# Mutations in a minibinder designed against ArsD

The starting design was a 63-residue minibinder of strands and helices that could not be placed reliably on its target, the arsenical resistance operon trans-acting repressor ArsD from Bacillota. All structures and binding changes described here were computed from modelled interfaces, not measured.

Target sequence: MSKVEIYEPAMCCSTGVCGPGVDQELLRVATFLNELEGEGRKIIRYNLSSDPMAFVTNKEVNDIIANEGTEALPITVVDGEVRQKGTYPSNANFAEWAGMTREDIIKMVQKSQNTSSTGGCSCGGSGCC

Starting binder sequence: GDIIEYFLPEIDMYLYADAENKRIGKRYKDEKEIEWYPIPEEEAEHIEEVLESFYNIMKLINQ

Predicted structure:
Amino acid sequence: MSKVEIYEPAMCCSTGVCGPGVDQELLRVATFLNELEGEGRKIIRYNLSSDPMAFVTNKEVNDIIANEGTEALPITVVDGEVRQKGTYPSNANFAEWAGMTREDIIKMVQKSQNTSSTGGCSCGGSGCC
Amino acid sequence: GDIIEYFLPEIDMYLYADAENKRIGKRYKDEKEIEWYPIPEEEAEHIEEVLESFYNIMKLINQ
């Protein structure tokens, strides 16, 4: 597994569920990283407000935000190299860096979902609400 | 050893660089104590660059 670190902007919480709205991208990231951690594959997240020293000690990240501002966040560093900035990586990118095979990802997704979910209600059928 | 003191008037904050003890610090003007952060030895050799990085971070946090 690669060492994956995400340098994130100042925010109330990392789940995107704080305040009146829900940030769907933060919720996606938090959910998927939690699933990866359940598989023993931890991706590290640093928050600008709560983890300022992480931003101080990474010169490349510091230089980026000094020159481009907080709009350059989030910045994803993989094995000490900046791989993405300005947006969060896809779940596919996270899985790849976490060292998961396609088979591993499929098994993880199937384990987290019921595959028999299509027998649901419709207004044209019996038992519709 | 000598501690370098720098004042950020935009946010009424003092920053400190202490190369001898391998640490940097901050204190708001109305606070009594310096909040110190240890830094690695290799960073202490370039403490002026570390202080600049710290300055940038403190400005961004207080925007």

Each trial was compared with the parent, the best design up to that point. All mutations were in the binder.

## Trial 1: Ile57→Ser

Ile57 lay in helix 2 and, like every residue of the unplaced parent, had no assignable contacts. Binding with Ile57→Ser was predicted to worsen, and the parent was kept. The variant also lacked a reliable placement, but the small, polar serine may have removed useful hydrophobic surface.

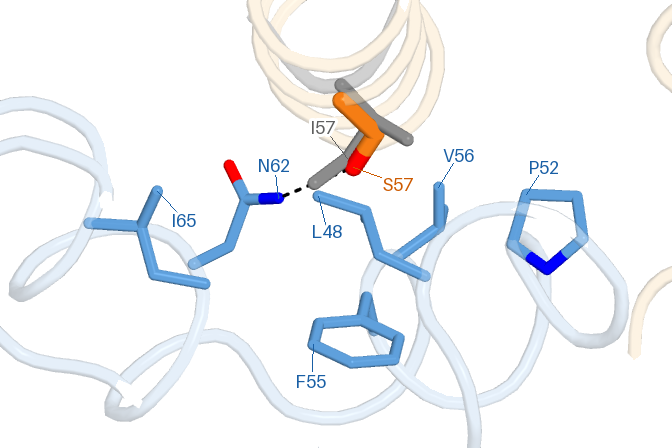
Ile57→Ser, with the old side chain in gray, the new one in orange, and target Leu48, Pro52, Phe55, Val56, Asn62 and Ile65 in blue. The close-ups each come from a single predicted structure, whose polar contacts are dashed; the text goes by what most predictions agree on, which may be fewer bonds.

## Trial 2: Ile4→Leu + Ile39→Leu

Ile4 in strand 1 and Ile39 in a loop both became leucine. The pair tended to leave predicted binding alone and was not adopted. Contacts remained undefined, although both mutations preserved size and hydrophobicity, which may explain the tolerance.

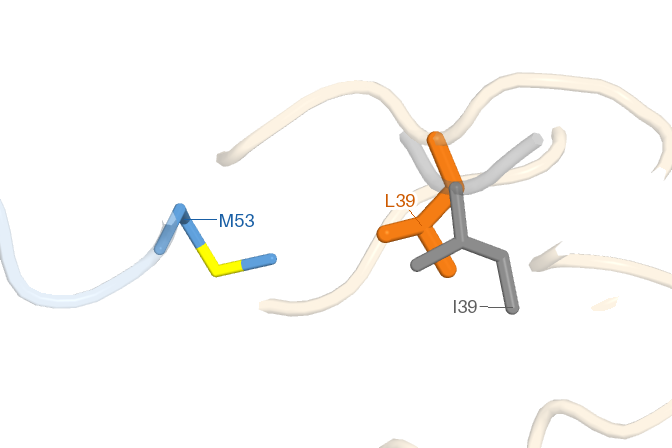
Ile39→Leu, shown with target Met53.

## Trial 3: Ser53→Leu + Leu60→Lys

This variant altered two helix 2 residues of unknown contacts, making one hydrophobic and the other charged. It was the weaker predicted binder and was dropped. No dependable complex emerged, and the effects of the two mutations could not be separated.

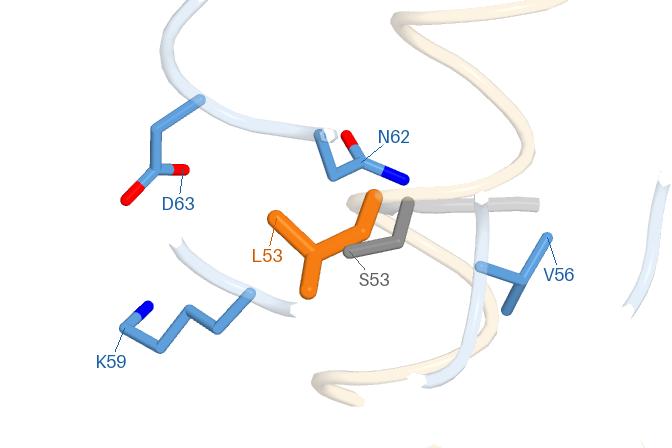
Ser53→Leu, shown with target Val56, Lys59, Asn62 and Asp63.

## Trial 4: Tyr37→Val

Tyr37 sat in strand 4, its partners undetermined. Modelled binding worsened with Tyr37→Val, so tyrosine stayed. The binding geometry was still uncertain, but valine may have been too small to replace the aromatic ring.

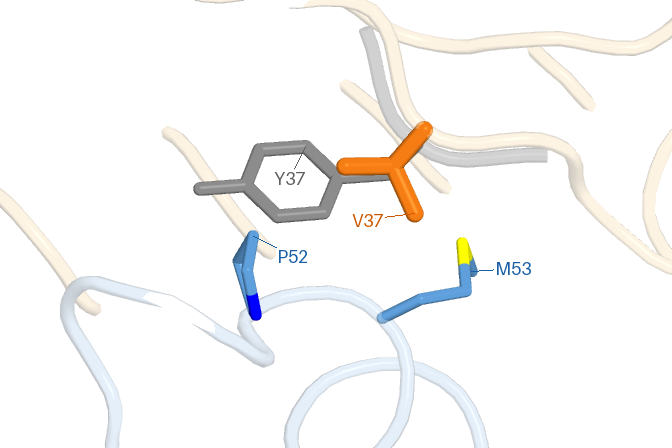
Tyr37→Val with target Pro52 and Met53, the parent overlaid on the variant's pose.

## Trial 5: Phe54→Tyr

Phe54→Tyr added a hydroxyl to a helix 2 ring with no established partners. It tended to worsen predicted binding and was rejected. Although the variant could not be placed, a hydroxyl would be costly if buried without a hydrogen-bond partner.

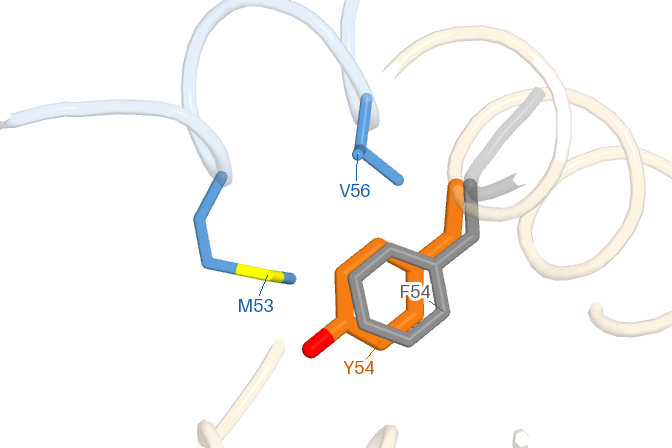
Phe54→Tyr, shown with target Met53 and Val56.

## Trial 6: Tyr37→Phe

The Tyr37→Phe variant removed the hydroxyl from the parent's strand 4 tyrosine. It was predicted to bind neither more strongly nor more weakly and was not carried forward. Contacts were again unresolved, but comparison with valine suggested that the ring mattered more than its hydroxyl.

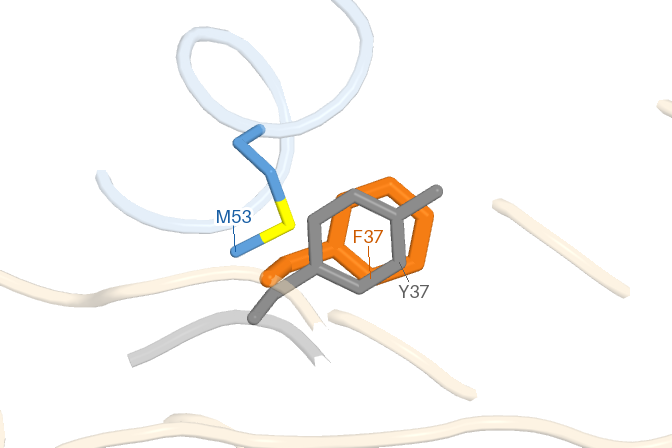
Tyr37→Phe, shown with target Met53.

## Trial 7: Ile39→Tyr

Loop residue Ile39, with no known partner, became a larger aromatic. Predicted binding held, and the parent was retained. The complex stayed ill-defined, though tolerance of both leucine and tyrosine suggested a permissive position.

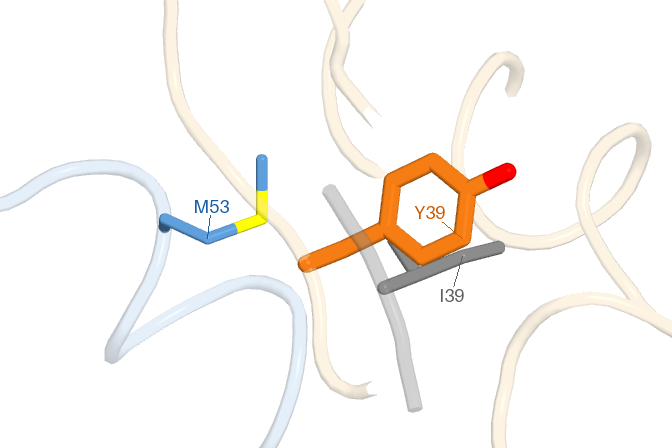
Ile39→Tyr, shown with target Met53.

## Trial 8: Phe54→Ile

Phe54→Ile exchanged the helix 2 ring for a branched aliphatic side chain. This tended to weaken computed binding and was discarded. No contacts could be assigned, but together with the tyrosine result it suggested a preference for a nonpolar ring.

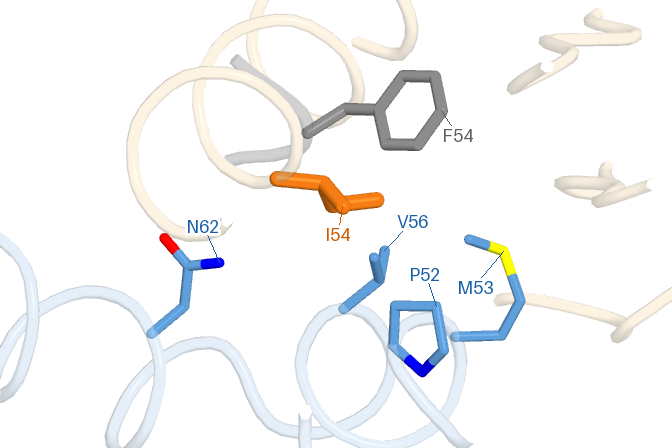
Phe54→Ile, shown with target Pro52, Met53, Val56 and Asn62.

## Trial 9: Leu60→Met

The Leu60→Met variant put a more flexible hydrophobic residue into helix 2 of the still unplaced parent. Its expected binding was about the same, and leucine was kept. The variant's orientation was also uncertain; methionine may simply have supplied similar nonpolar bulk.

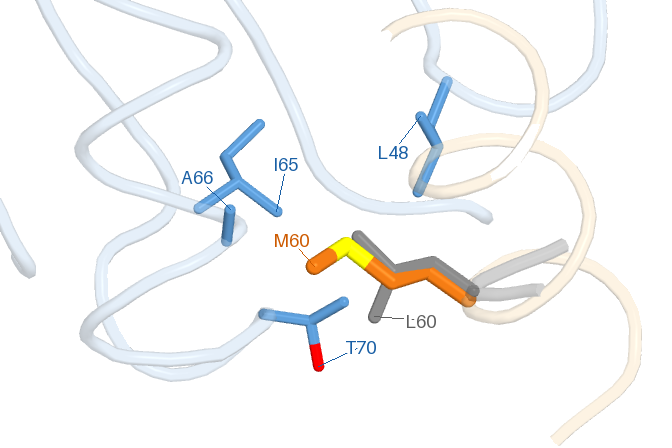
Leu60→Met, shown with target Leu48, Ile65, Ala66 and Thr70.

## Trial 10: Glu43→Leu + Ile61→Leu

Glu43 in helix 1 and Ile61 in helix 2, neither with defined contacts, both became leucine. Binding with the pair was predicted to improve, and this variant became the parent.

The binder now had a credible position on ArsD. Leu43 rested against target Thr57, and Leu61 against the target loop residues Leu48 and Ser49. Removing a charge near Thr57, fitting the loop better or stabilizing helix 2 could each have helped, but neither mutation was tested alone.

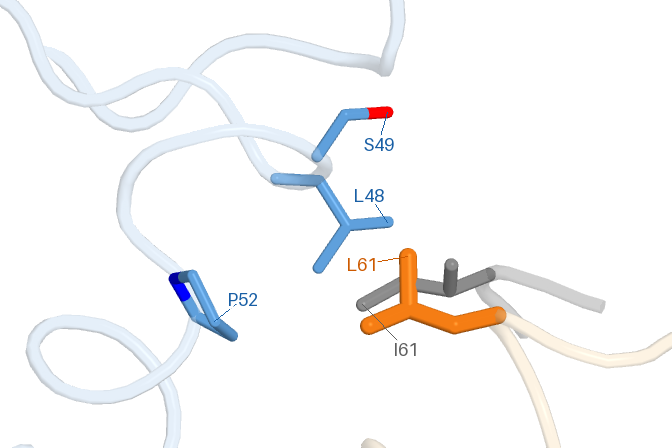
Ile61→Leu, shown with target Leu48, Ser49 and Pro52.

## Trial 11: Pro38→Trp + Asn56→Ser

Pro38 in strand 4 only grazed target Met53, whereas Asn56 in helix 2 hydrogen-bonded to target Asn62. Replacing them with tryptophan and serine tended to worsen predicted binding, and the parent stood.

The binder adopted a different pose. Trp38 lay against target Asn62, Ile65 and Ala66 and made a backbone hydrogen bond with Asn62, while Ser56 had no lasting contact. The new interactions apparently did not compensate for the old arrangement, though either mutation could have been responsible.

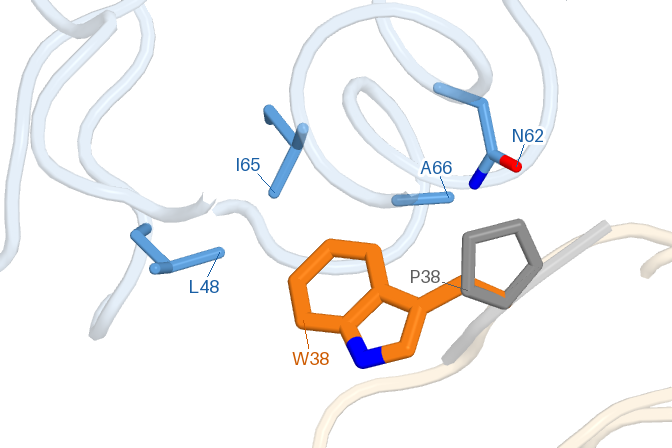
Pro38→Trp with target Leu48, Asn62, Ile65 and Ala66, the parent overlaid on the variant's pose.

## Trial 12: Phe54→Met + Ile57→Met

In helix 2, Phe54 touched target Val56, and Ile57 nestled among target Leu48, Pro52, Phe55 and Val56. The double methionine variant was by far the weaker predicted binder and was rejected. It could no longer be positioned reliably. Flexible chains may have matched this hydrophobic patch less well than the more rigid originals, but their separate contributions were unknown.

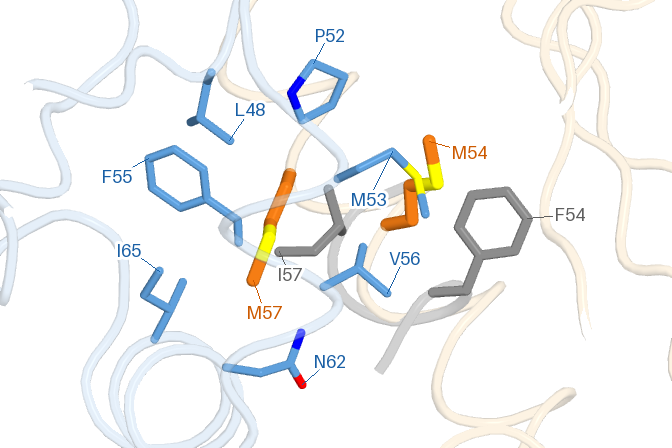
Phe54→Met + Ile57→Met, shown with target Leu48, Pro52, Met53, Phe55, Val56, Asn62 and Ile65.

## Trial 13: Ile57→Leu

Ile57, seated on that same patch, was replaced by its isomer. Binding with Ile57→Leu worsened in the model, so isoleucine remained. The defined pose was lost. Because size and hydrophobicity were nearly unchanged, the patch probably distinguished where the side chain branched.

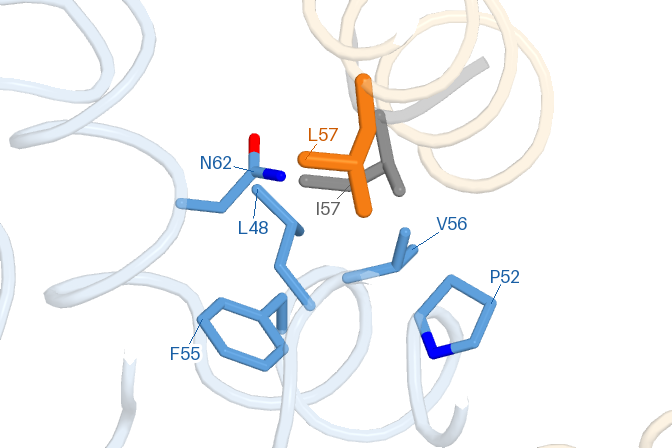
Ile57→Leu, shown with target Leu48, Pro52, Phe55, Val56 and Asn62.

## Trial 14: Leu60→Val

Leu60, near the end of helix 2, contacted target Ile65 and Thr70. Shortening it to valine greatly improved predicted binding, and the mutation was carried forward.

In this model Val60 touched only Thr70, so added contacts did not explain the gain. A compact side chain may have let the helix settle more comfortably against the target, consistent with the lack of benefit from the longer methionine or the lysine-containing pair.

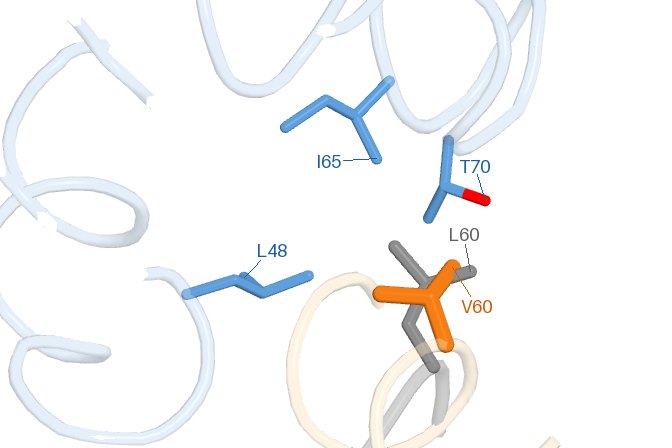
Leu60→Val, shown with target Leu48, Ile65 and Thr70.

## Trial 15: Ile57→Trp

The Ile57→Trp variant placed a bulky ring where isoleucine had met target Leu48, Pro52, Phe55 and Val56. It was predicted to be the weaker binder and was not kept.

The pose shifted. Trp57 retained target Leu48 but otherwise lay on Ile65 and Ala66 and hydrogen-bonded to Asn62. Binder Met13, Ile24 and Lys26 gained contacts with target Pro52, Thr57 and Met53, respectively, while binder Ser53 lost its contact with Val56 and its hydrogen bonding to Asn62. The indole was probably too large for the isoleucine's site.

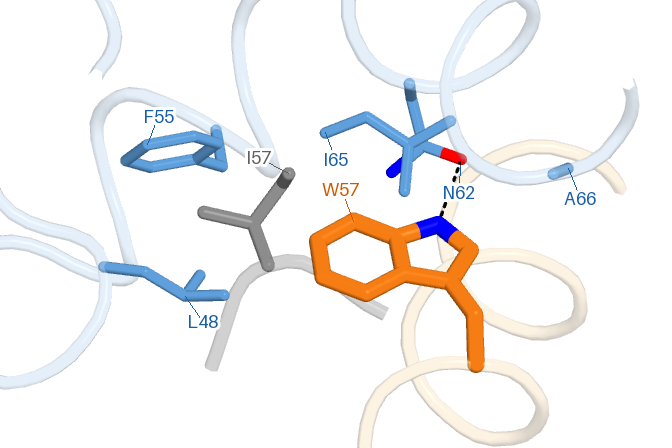
Ile57→Trp with target Leu48, Phe55, Asn62, Ile65 and Ala66, the parent overlaid on the variant's pose.

## Trial 16: Asn56→Ala

Asn56 in helix 2 hydrogen-bonded to target Asn62 and leaned on Ala66. Binding with Asn56→Ala was predicted to worsen sharply, and asparagine was retained.

Ala56 merely brushed those two residues, and binder Ser53 stopped packing against Asn62. Binder Tyr37, Pro40 and Ile57 picked up contacts with target Pro52, Thr57 and Ile65, respectively. These apparently could not replace the amide's hydrogen bond and close fit.

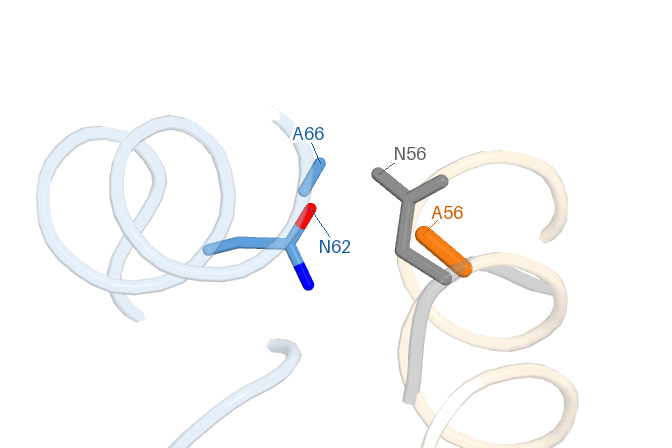
Asn56→Ala, shown with target Asn62 and Ala66.

## Trial 17: Leu43→Lys

Leu43 in helix 1 lay against target Thr57. Leu43→Lys tended to leave computed binding unchanged and was not adopted. Lys43 kept the contact and added a hydrogen bond to the Thr57 backbone. Its methylene groups probably stood in for leucine, while the cost of desolvating and ordering the side chain may have offset the new bond.

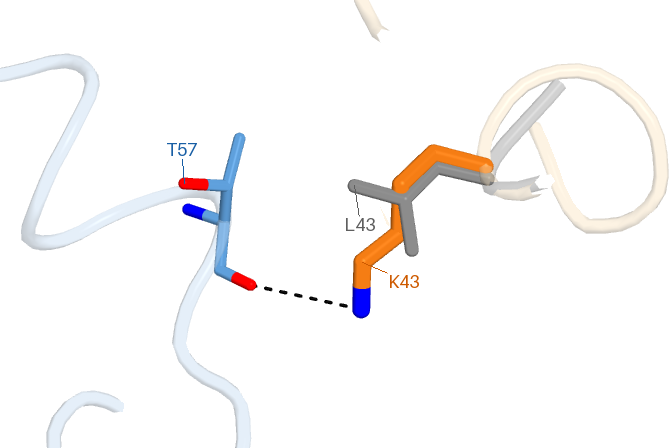
Leu43→Lys, shown with target Thr57.

## Trial 18: Ile24→Val

The Ile24→Val variant trimmed one carbon from a strand 3 residue that touched target Met53. It was the stronger predicted binder and became the parent. Val24 still touched Met53, so the contacts offered no clear explanation; the smaller side chain may have eased crowding.

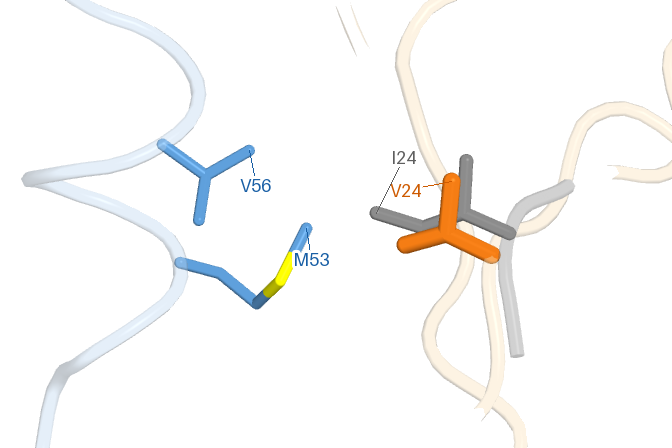
Ile24→Val, shown with target Met53 and Val56.

## Final design: Ile24→Val + Glu43→Leu + Leu60→Val + Ile61→Leu

The best design combined the mutations from trials 10, 14 and 18. It was predicted to bind far better than the starting design, and its interface was modelled with confidence.

Final binder sequence: GDIIEYFLPEIDMYLYADAENKRVGKRYKDEKEIEWYPIPEELAEHIEEVLESFYNIMKVLNQ

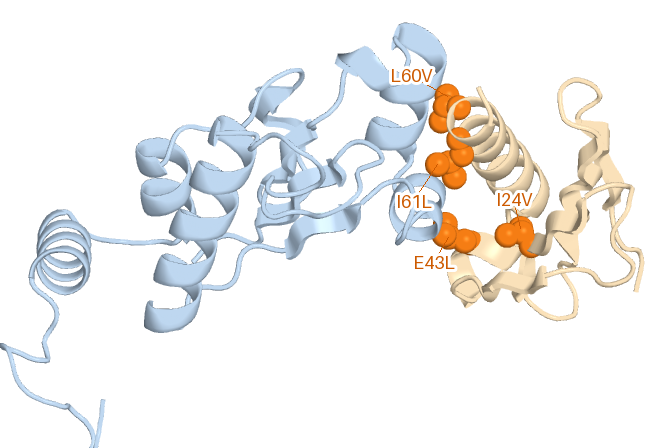
The final complex, with the target in pale blue, the binder in pale orange and the side chains that differ from the start as orange spheres.

## What the predictions favored against ArsD

The predictions favored a binder helix closely fitted to a mostly helical, largely hydrophobic target surface. At its center, binder Ile57 met target Leu48, Pro52, Phe55 and Val56, and serine, leucine and tryptophan all fared worse there. Binder Phe54 covered target Met53 and Val56, and its plain ring was preferred to tyrosine or isoleucine. Alongside this core, binder Asn56 and Ser53 hydrogen-bonded with target Asn62, and the amide at position 56 appeared especially valuable.

Compact hydrophobic residues were favored on the flanks: binder Val24 against target Met53, and Val60, which reached both target Ile65 and Thr70 in the final model. Binder position 37, also on Met53, appeared to need an aromatic ring. Position 43 accepted leucine or lysine against target Thr57, and Leu61 contacted target Leu48, although its individual benefit was not established.

The models thus argued against reshaping the central isoleucine, removing the rings at positions 37 and 54, adding a hydroxyl at 54, using longer side chains than valine at 24 and 60, or giving up the hydrogen bond from position 56 to target Asn62.